# A nanobody meets a grass chalcone/stilbene synthase domain

The starting design is a nanobody that lies against its target with all three binding loops (CDRs) and part of its framework. The target is a chalcone/stilbene synthase C-terminal domain-containing protein from the grass family, Poaceae. Every structure and outcome here is computed, and none comes from a binding experiment.

Target sequence: MLIKDNIHQCLLHAFRSVGNMDPDWNDLFWAVHPGGRTILDNIEGKLELKPSKLAASRNVLREYGNMSGVTIAFVLDELRHRRENEVDEQHQPEWGVMLAFGPGITIETMVLHKPMIMIN

Starting nanobody: QVQLVESGGGLVQAGGSLRLSCGASGTIFSIRSMGWYRQASGKQRELVASIFKEGDTLYADSVKGRFTISRDNAKNTVYLQMNSLKPEDTAVYYCKASRVSGDGYYKYWGQGTQVTVSS

In silico complex, binder last:
């Protein structure tokens, strides 16, 4: 996905491919590469997310800054830690999105299915 | 409390056009996005089109190029212009509005309006 693309449309396509015909961005978890405060603010505004959806990303930015390619791994770990410590575990979103920066000015989008506990 | 009222549904021949309207009333100062969803008999509800406060739009592939969503912020009204209608567009069309206030996320739905496209 390129920065100039309509991120809403790209996400709609991704979620329809996993059977979700009416996705709601605030019903998902979000792991967004913290390229800077401005990028996080823009993503929150463009997707109309409630502020807590980017809390893990903002915490990683605050604690470690932008560490380029490895930063998204720290966001995923912070998100996992927060989800494990969440009091209301049974209402946590089952599906989410990872947004990471690729080469050039691209935003890489990945749909995640990550129940807090994978019980087979 | 926000109330959404749809209008403009009805019966139309294939190839025809309809314009749906959805007015929001009540305390509506912070509505961010509005949109249209549809549910055909026996199927899951699906997104048709959304428009966000900053003007970005989103369309399902099945309606792209045929339907146009627009918004009148002064009237707190969203419109769906439906052109080149097909029998597959037959469904109950629902208006949705949403807002974020602090860390709260609020969704509002209309009662729906029937659109029937005959061949």
């Amino acid at each position: 996905m390129l920065i100039k693309d309509n991120i809403h449309q790209c996400l709609l396509h991704a979620f329809r491919s996993v059977g979700n015909m009416d996705p709601d961005w605030n019903d998902l978890f979000w792991a967004v590469h913290p390229g800077g405060r401005t990028i996080l603010d823009n993503i929150e505004g463009k997707l109309e997310l409630k502020p807590s959806k980017l809390a893990a990303s903002r915490n990683v930015l605050r604690e470690y800054g932008n560490m380029s390619g490895v930063t998204i791994a720290f966001v995923l770990d912070e998100l996992r830690h927060r989800r494990e410590n969440e009091v209301d575990e049974q209402h946590q979103p089952e599906w989410g999105v990872m947004l990471a920066f690729g080469p050039g000015i691209t935003i890489e989008t990945m749909v995640l299915h990550k129940p807090m506990i994978m019980i087979n | 409390q926000v109330q959404l009222v749809e209008s403009g549904g009805g019966l139309v021949q294939a190839g025809g056009s309809l314009r749906l309207s959805c007015g929001a009333s009540g305390t509506i100062f912070s509505i961010r996005s509005m949109g249209w969803y549809r549910q055909a008999s026996g199927k899951q509800r699906e997104l048709v089109a959304s428009i966000f406060k900053e003007g970005d739009t989103l369309y399902a592939d099945s309606v792209k190029g045929r339907f146009t969503i627009s918004r009148d912020n002064a009237k707190n009204t969203v419109y769906l212009q439906m052109n080149s209608l097909k029998p597959e567009d037959t469904a109950v069309y629902y208006c949705k509005a949403s807002r974020v206030s602090g860390d709260g996320y609020y969704k509002y739905w209309g009662q729906g309006t029937q659109v029937t496209v005959s061949s």

Numbering runs sequentially along each chain, not by an antibody scheme. CDR1 and CDR2 meet at target Glu48, and CDR2 extends along the target helix bearing His8, Gln9 and Leu12. The framework rests against target Met21 and Asp22, while CDR3 reaches target Asp24, Asn26, Asp27, Lys50 and Ser52. All mutations are in the nanobody. Each trial is compared with the running best, initially this design.

## CDR3 and the neighbouring loops

Q: Arg32 rests against target Glu48, the backbone of Ser33 hydrogen-bonds to that glutamate, and Asp56 forms a salt bridge with target Lys46. What happens with glutamine in place of Arg32, alanine in place of Ser33 and glutamate in place of Asp56?

A: Predicted affinity falls sharply, and the nanobody cannot be placed reliably. Glutamate keeps the charge but adds length, which might misalign the salt bridge, though any of the three mutations could be responsible.

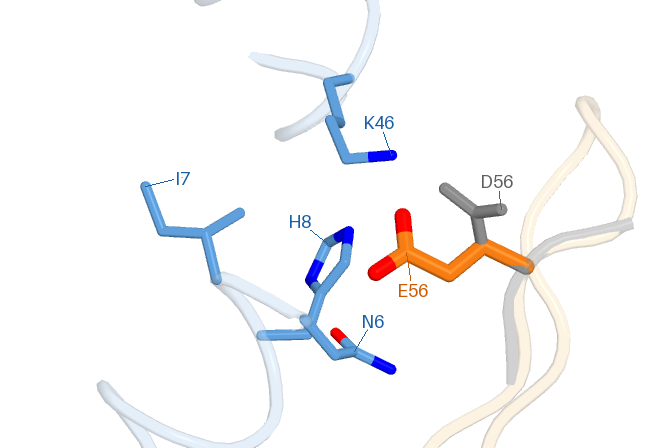
Glutamate (orange) in place of Asp56 (gray), overlaid on the earlier pose, with target Asn6, Ile7, His8 and Lys46 in blue. Throughout, dashed lines are the polar contacts of just the one model drawn; only those that persist from model to model count as bonds in the text.

Q: Arg99, in CDR3, has no consistent contact with the target. What does isoleucine in place of Arg99 do?

A: It is predicted to be very damaging, leaving no dependable binding orientation. The contacts do not explain this. Perhaps a hydrophobic, branched side chain alters the loop's shape.

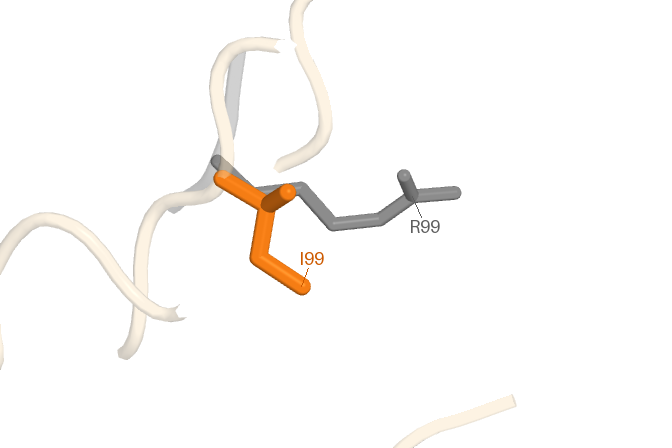
Isoleucine in place of Arg99, with no target residue close enough to draw.

Q: Tyr105, in CDR3, hydrogen-bonds to target Asp24 and lies against both it and target Asn26. How does glutamine in place of Tyr105 fare?

A: Computed binding goes down steeply, and the arrangement of the complex becomes uncertain. Glutamine can form hydrogen bonds, but probably cannot replace the ring's broad surface.

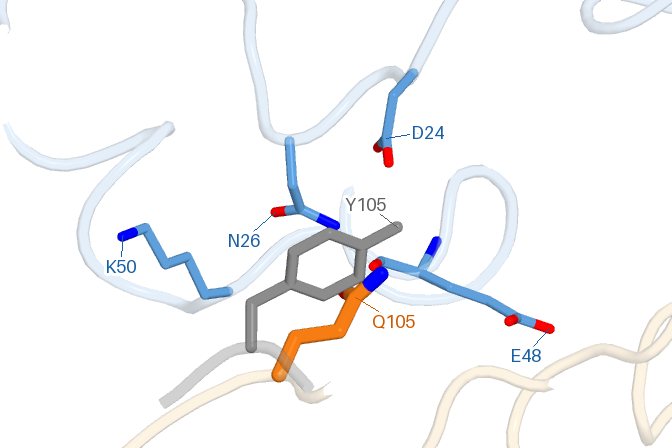
Glutamine in place of Tyr105, overlaid on the earlier pose beside target Asp24, Asn26, Glu48 and Lys50.

Q: Leu58 nestles against target His8, Gln9 and Leu12, Tyr105 covers target Asp24 and Asn26, and Lys107 forms salt bridges with target Asp24 and Asp27. What about tyrosine in place of Leu58, asparagine in place of Tyr105 and glycine in place of Lys107?

A: This is expected to be a much weaker binder, with no trustworthy placement. Crowding at the helix, the missing ring at 105 and the lost positive charge are all plausible causes.

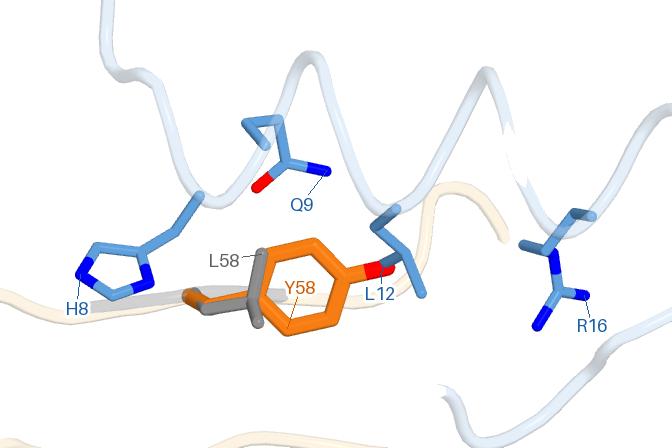
Tyrosine in place of Leu58, overlaid on the earlier pose beside target His8, Gln9, Leu12 and Arg16.

Q: Val100, in CDR3, leans on target Lys50. What follows from lysine in place of Val100?

A: The mutation is expected to hurt badly. No reliable structure emerges, but a longer, positive side chain may be repelled by the target's lysine, whose hydrocarbon stem would suit valine.

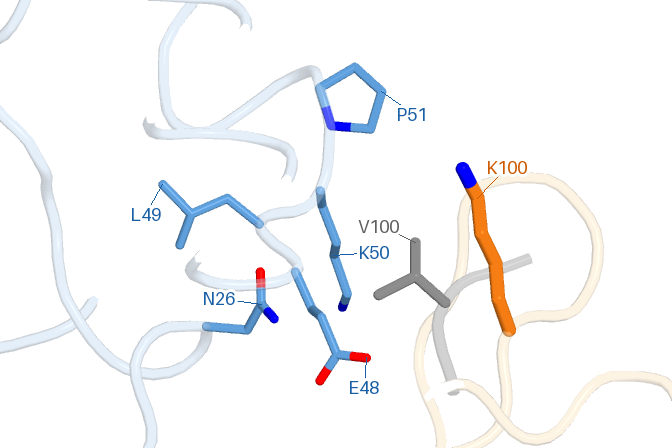
Lysine in place of Val100, near target Asn26, Glu48, Leu49, Lys50 and Pro51.

Q: Next along CDR3, Ser101 makes no lasting target contact. What does glutamate in place of Ser101 do?

A: Predicted affinity rises, and this variant becomes the running best. Glu101 has no consistent partner either, so contacts do not account for the gain. An effect on loop shape or longer-range electrostatics is possible.

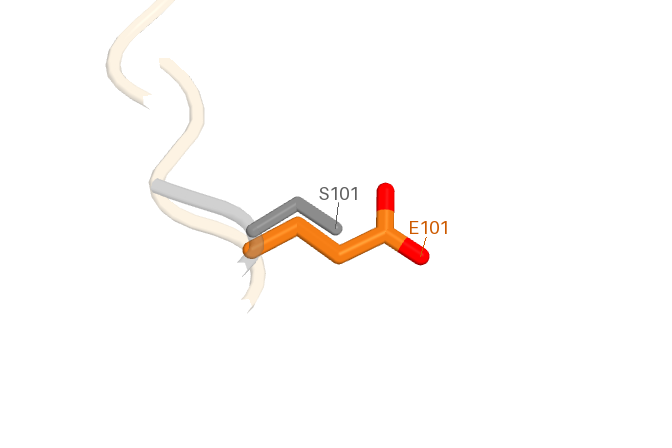
Glutamate in place of Ser101, with no target residue near enough to show.

## The patch around target Asp24

Q: With Glu101 carried forward, Tyr105 still hydrogen-bonds to target Asp24 and covers it and target Asn26. What happens with asparagine in place of Tyr105?

A: Computed binding goes down a long way. Asn105 keeps the hydrogen bond and touches target Asn26, but loses the close fit against target Asp24, suggesting that the ring's surface matters.

The framework shifts too. Nanobody Gln44 and Leu47 lose, respectively, a contact and a backbone hydrogen bond with target Met21, and nanobody Arg45 loses its salt bridge to target Asp22. Meanwhile, nanobody Tyr37 gains a hydrogen bond to target Asp22, and nanobody Asp61 pairs with target Arg16.

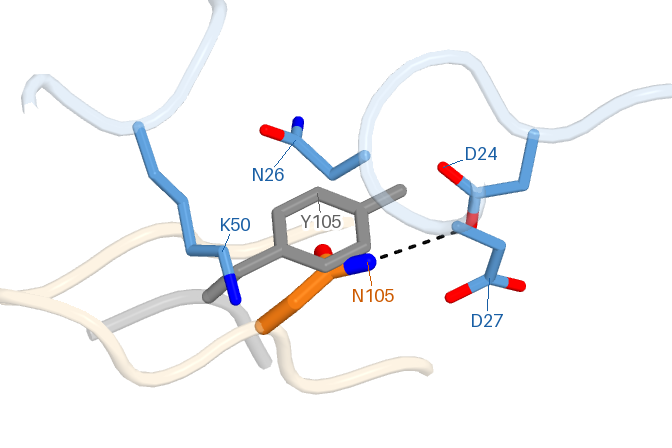
Asparagine in place of Tyr105, with target Asp24, Asn26, Asp27 and Lys50.

Q: At that same patch, how does glutamine in place of Tyr105 fare now that Glu101 is present?

A: Predicted affinity falls, though less than with asparagine. Gln105 keeps and loses the same contacts, with the same framework shifts. Its extra length may fill the space a little better, but neither amide appears to replace the ring.

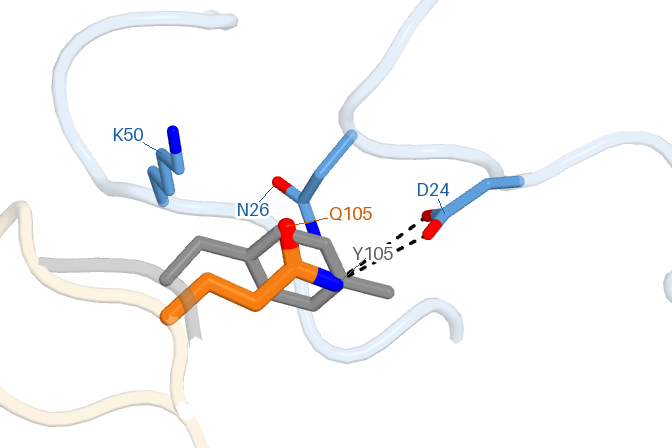
Glutamine in place of Tyr105, with target Asp24, Asn26 and Lys50.

## CDR2 and the surrounding contacts

Q: In the running best, Asp56 touches target His8 and pairs with target Lys46. What does isoleucine in place of Asp56 do?

A: It is predicted to be severely damaging, and the binding orientation is no longer clear. Isoleucine cannot balance the lysine's charge, so the lost salt bridge is a likely cause.

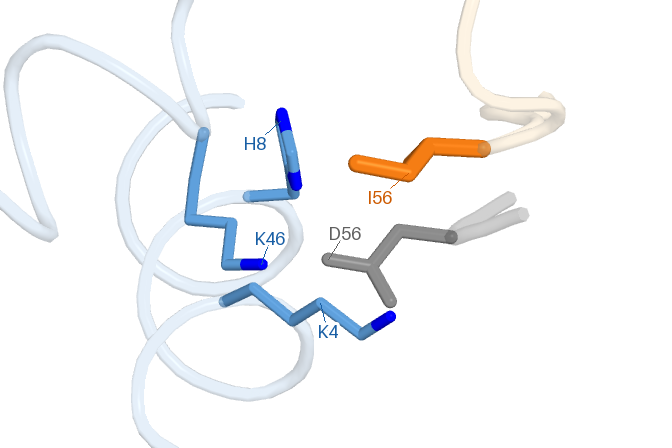
Isoleucine in place of Asp56, near target Lys4, His8 and Lys46.

Q: The backbone of Ser33 bonds to target Glu48, Asp103 touches target Lys50 and hydrogen-bonds to target Ser52, and Lys107 pairs with target Asp24 and Asp27. What about histidine in place of Ser33, leucine in place of Asp103 and threonine in place of Lys107?

A: Together they are expected to hurt greatly, and no convincing complex results. Leucine's side chain cannot hydrogen-bond and threonine has no charge, so CDR3 may lose its hold, although no mutation can be singled out.

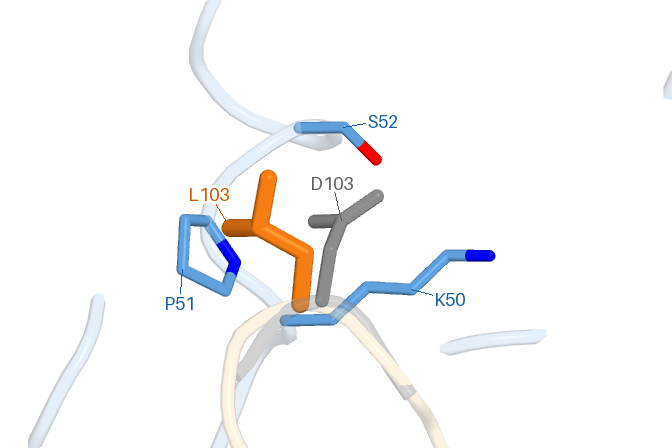
Leucine in place of Asp103, overlaid on the earlier pose beside target Lys50, Pro51 and Ser52.

Q: Phe52 lies against target His8 and Glu48, while Asp56 pairs with target Lys46 and Lys107 with target Asp24 and Asp27. What comes of asparagine in place of Phe52, tyrosine in place of Asp56 and asparagine in place of Lys107?

A: Predicted affinity falls far below that of the running best, and the new contacts cannot be read reliably. Removing the ring at 52 along with matched charges probably weakens several parts of the interface at once.

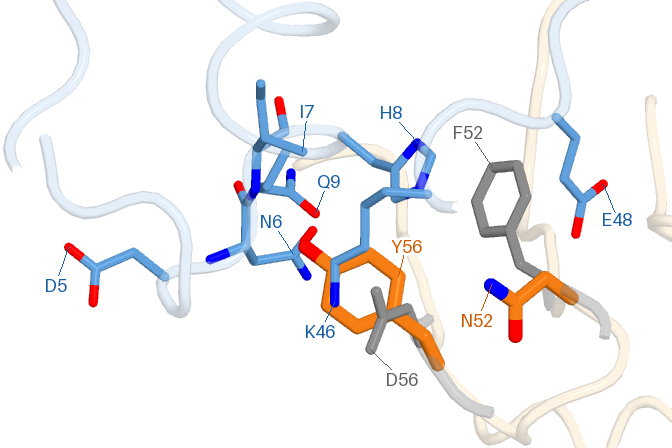
Tyrosine in place of Asp56 and asparagine in place of Phe52, overlaid on the earlier pose near target His8, Lys46, Glu48 and neighbours.

Q: Ile28 in CDR1 and Gly104 in CDR3 have no regular target partners, and Lys53 in CDR2 hydrogen-bonds to target Glu48 through its backbone. What happens with threonine in place of Ile28, arginine in place of Lys53 and arginine in place of Gly104?

A: The combination is predicted to be advantageous, and all three join Glu101 in the running best. Arg53 keeps the backbone bond, while Thr28 and Arg104 find no lasting partner. The contacts reveal neither the reason nor which mutation deserves credit.

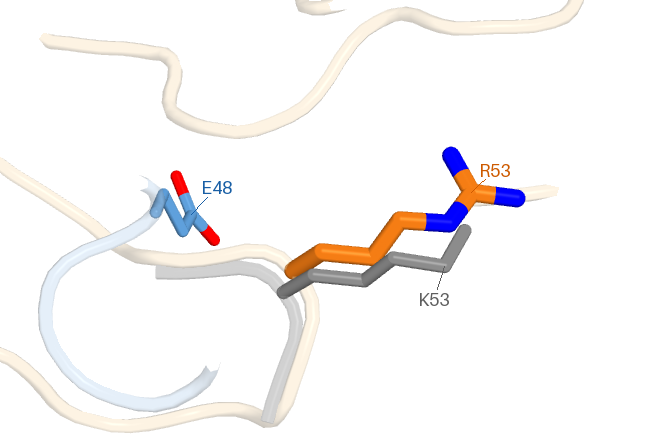
Arginine in place of Lys53, beside target Glu48.

Q: Phe52 still meets target His8 and Glu48, Glu54 only grazes target Glu48, and Asp56 pairs with target Lys46. How does CDR2 respond to threonine in place of Phe52, tyrosine in place of Glu54 and glutamine in place of Asp56?

A: This variant is expected to be a far weaker binder, with an uncertain position on the target. Losing the charge at 56 would fit the earlier isoleucine result, but the other mutations may contribute.

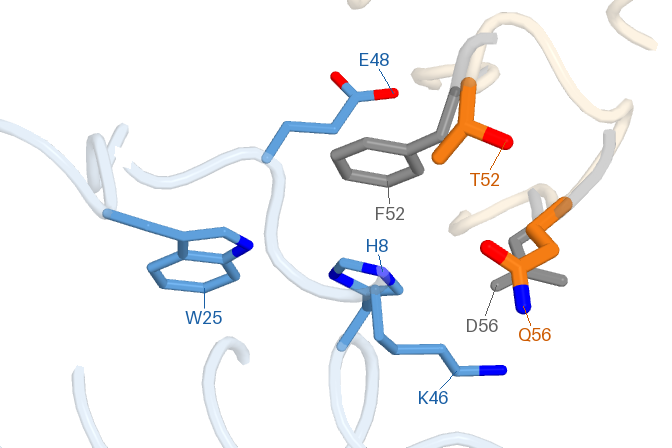
Threonine in place of Phe52 and glutamine in place of Asp56, overlaid on the earlier pose with target His8, Trp25, Lys46 and Glu48.

Q: Glu54 brushes target Glu48, Leu58 sits against target His8, Gln9 and Leu12, and Arg104 has no consistent contact. What about alanine in place of Glu54, isoleucine in place of Leu58 and glycine in place of Arg104?

A: Computed binding is about unchanged, so the running best stays. Ala54 still brushes its neighbour, Gly104 has no partner, and Ile58 covers the same helix residues, probably because it resembles leucine in size and hydrophobicity. Arg104 seems dispensable, at least in this combination.

Elsewhere, nanobody Tyr37 gains a hydrogen bond to target Asp22, and nanobody Phe52 and Asp56 reach target Trp25 and His8, respectively. Nanobody Arg45 loses its salt bridge to target Asp22, and nanobody Glu46 and Leu47 lose their bonds to target Arg16.

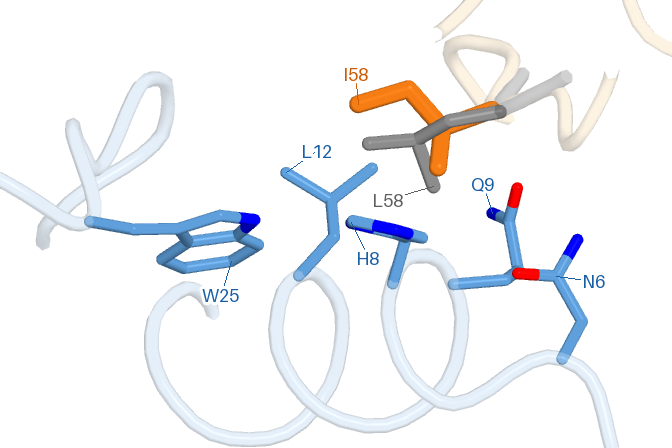
Isoleucine in place of Leu58, with target Asn6, His8, Gln9, Leu12 and Trp25.

Q: The backbone of Tyr59 hydrogen-bonds to target Gln9. What does phenylalanine in place of Tyr59 do?

A: It is predicted to be tolerated, with no clear gain, and is not carried forward. Phe59 makes the same backbone bond, which likely explains why the hydroxyl is not missed.

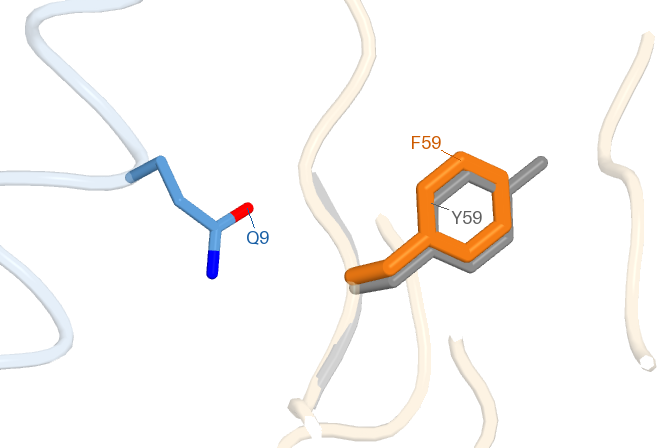
Phenylalanine in place of Tyr59, beside target Gln9.

## Around target Glu48

Q: Ser33, in CDR1, hydrogen-bonds to target Glu48 through its backbone. What happens with arginine in place of Ser33?

A: Predicted affinity holds roughly level, and the running best keeps serine. Arg33 preserves that bond and adds one to the backbone of target Pro23. Nanobody Tyr37 and Leu47 gain interactions with target Asp22, and nanobody Phe52 reaches target Trp25. However, the links from nanobody Arg45 to target Asp22 and from nanobody Glu46 and Leu47 to target Arg16 disappear, so gains and losses may cancel.

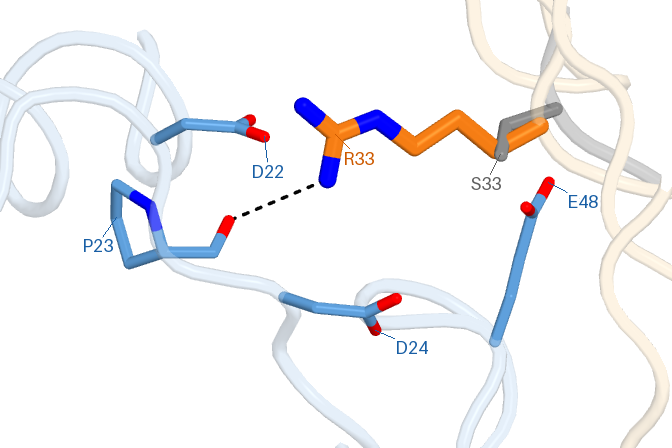
Arginine in place of Ser33, with target Asp22, Pro23, Asp24 and Glu48.

Q: Ser33 and Phe52 both meet target Glu48, Phe52 also touches target His8, and Tyr105 covers target Asp24 and Asn26. What follows from glycine in place of Ser33, isoleucine in place of Phe52 and asparagine in place of Tyr105?

A: Computed binding goes down sharply, with no reliable placement. Asparagine at 105 is already very damaging alone in an earlier prediction, so it could suffice here. The effects of the other mutations remain unresolved.

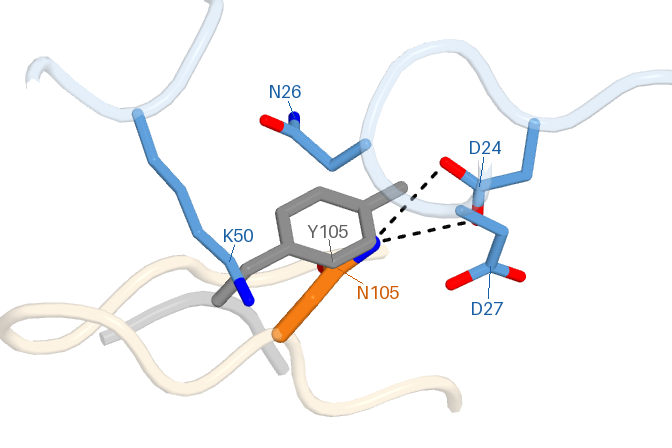
Asparagine in place of Tyr105, near target Asp24, Asn26, Asp27 and Lys50.

## The whole interface

The overall best design carries threonine in place of Ile28, arginine in place of Lys53, glutamate in place of Ser101 and arginine in place of Gly104. It is expected to be a much stronger binder than the start, and its interface is predicted with confidence. None of these mutations adds a consistent target contact of its own, so the source of the gain remains unclear.

Final nanobody: QVQLVESGGGLVQAGGSLRLSCGASGTTFSIRSMGWYRQASGKQRELVASIFREGDTLYADSVKGRFTISRDNAKNTVYLQMNSLKPEDTAVYYCKASRVEGDRYYKYWGQGTQVTVSS

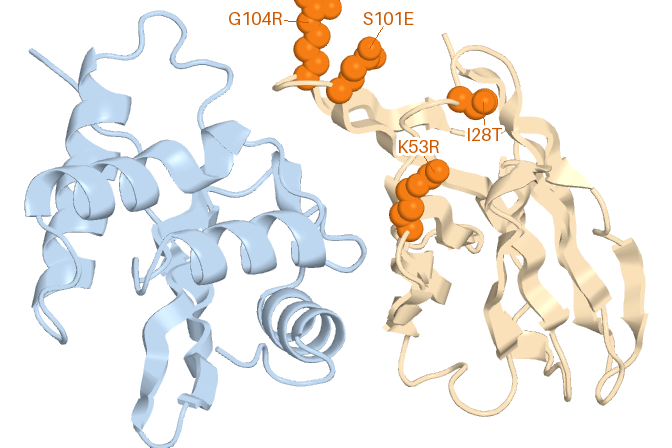
The final complex, with the target pale blue, the nanobody pale orange and the side chains that differ from the start as orange spheres.

The predictions favor a binder that matches this target's charges and covers the surfaces between them. Single mutations give the clearest support for three nanobody residues: aromatic, hydrogen-bonding Tyr105 over target Asp24 and Asn26, acidic Asp56 facing target Lys46, and small, nonpolar Val100 beside target Lys50. They also favor keeping nanobody Arg99, despite its lack of a partner.

Combined mutations suggest, less firmly, keeping the nanobody's Phe52 ring against target His8 and Glu48, its Asp103 hydrogen-bonded to target Ser52, and its positive Lys107 near target Asp24 and Asp27. Leucine or isoleucine at 58 appears to suit the target helix. There is some freedom at nanobody positions 33, 53 and 59, where the backbone makes the bond. The predictions argue most directly against an amide at 105, isoleucine at 56 or 99, and a lysine at 100 facing the target's own lysine.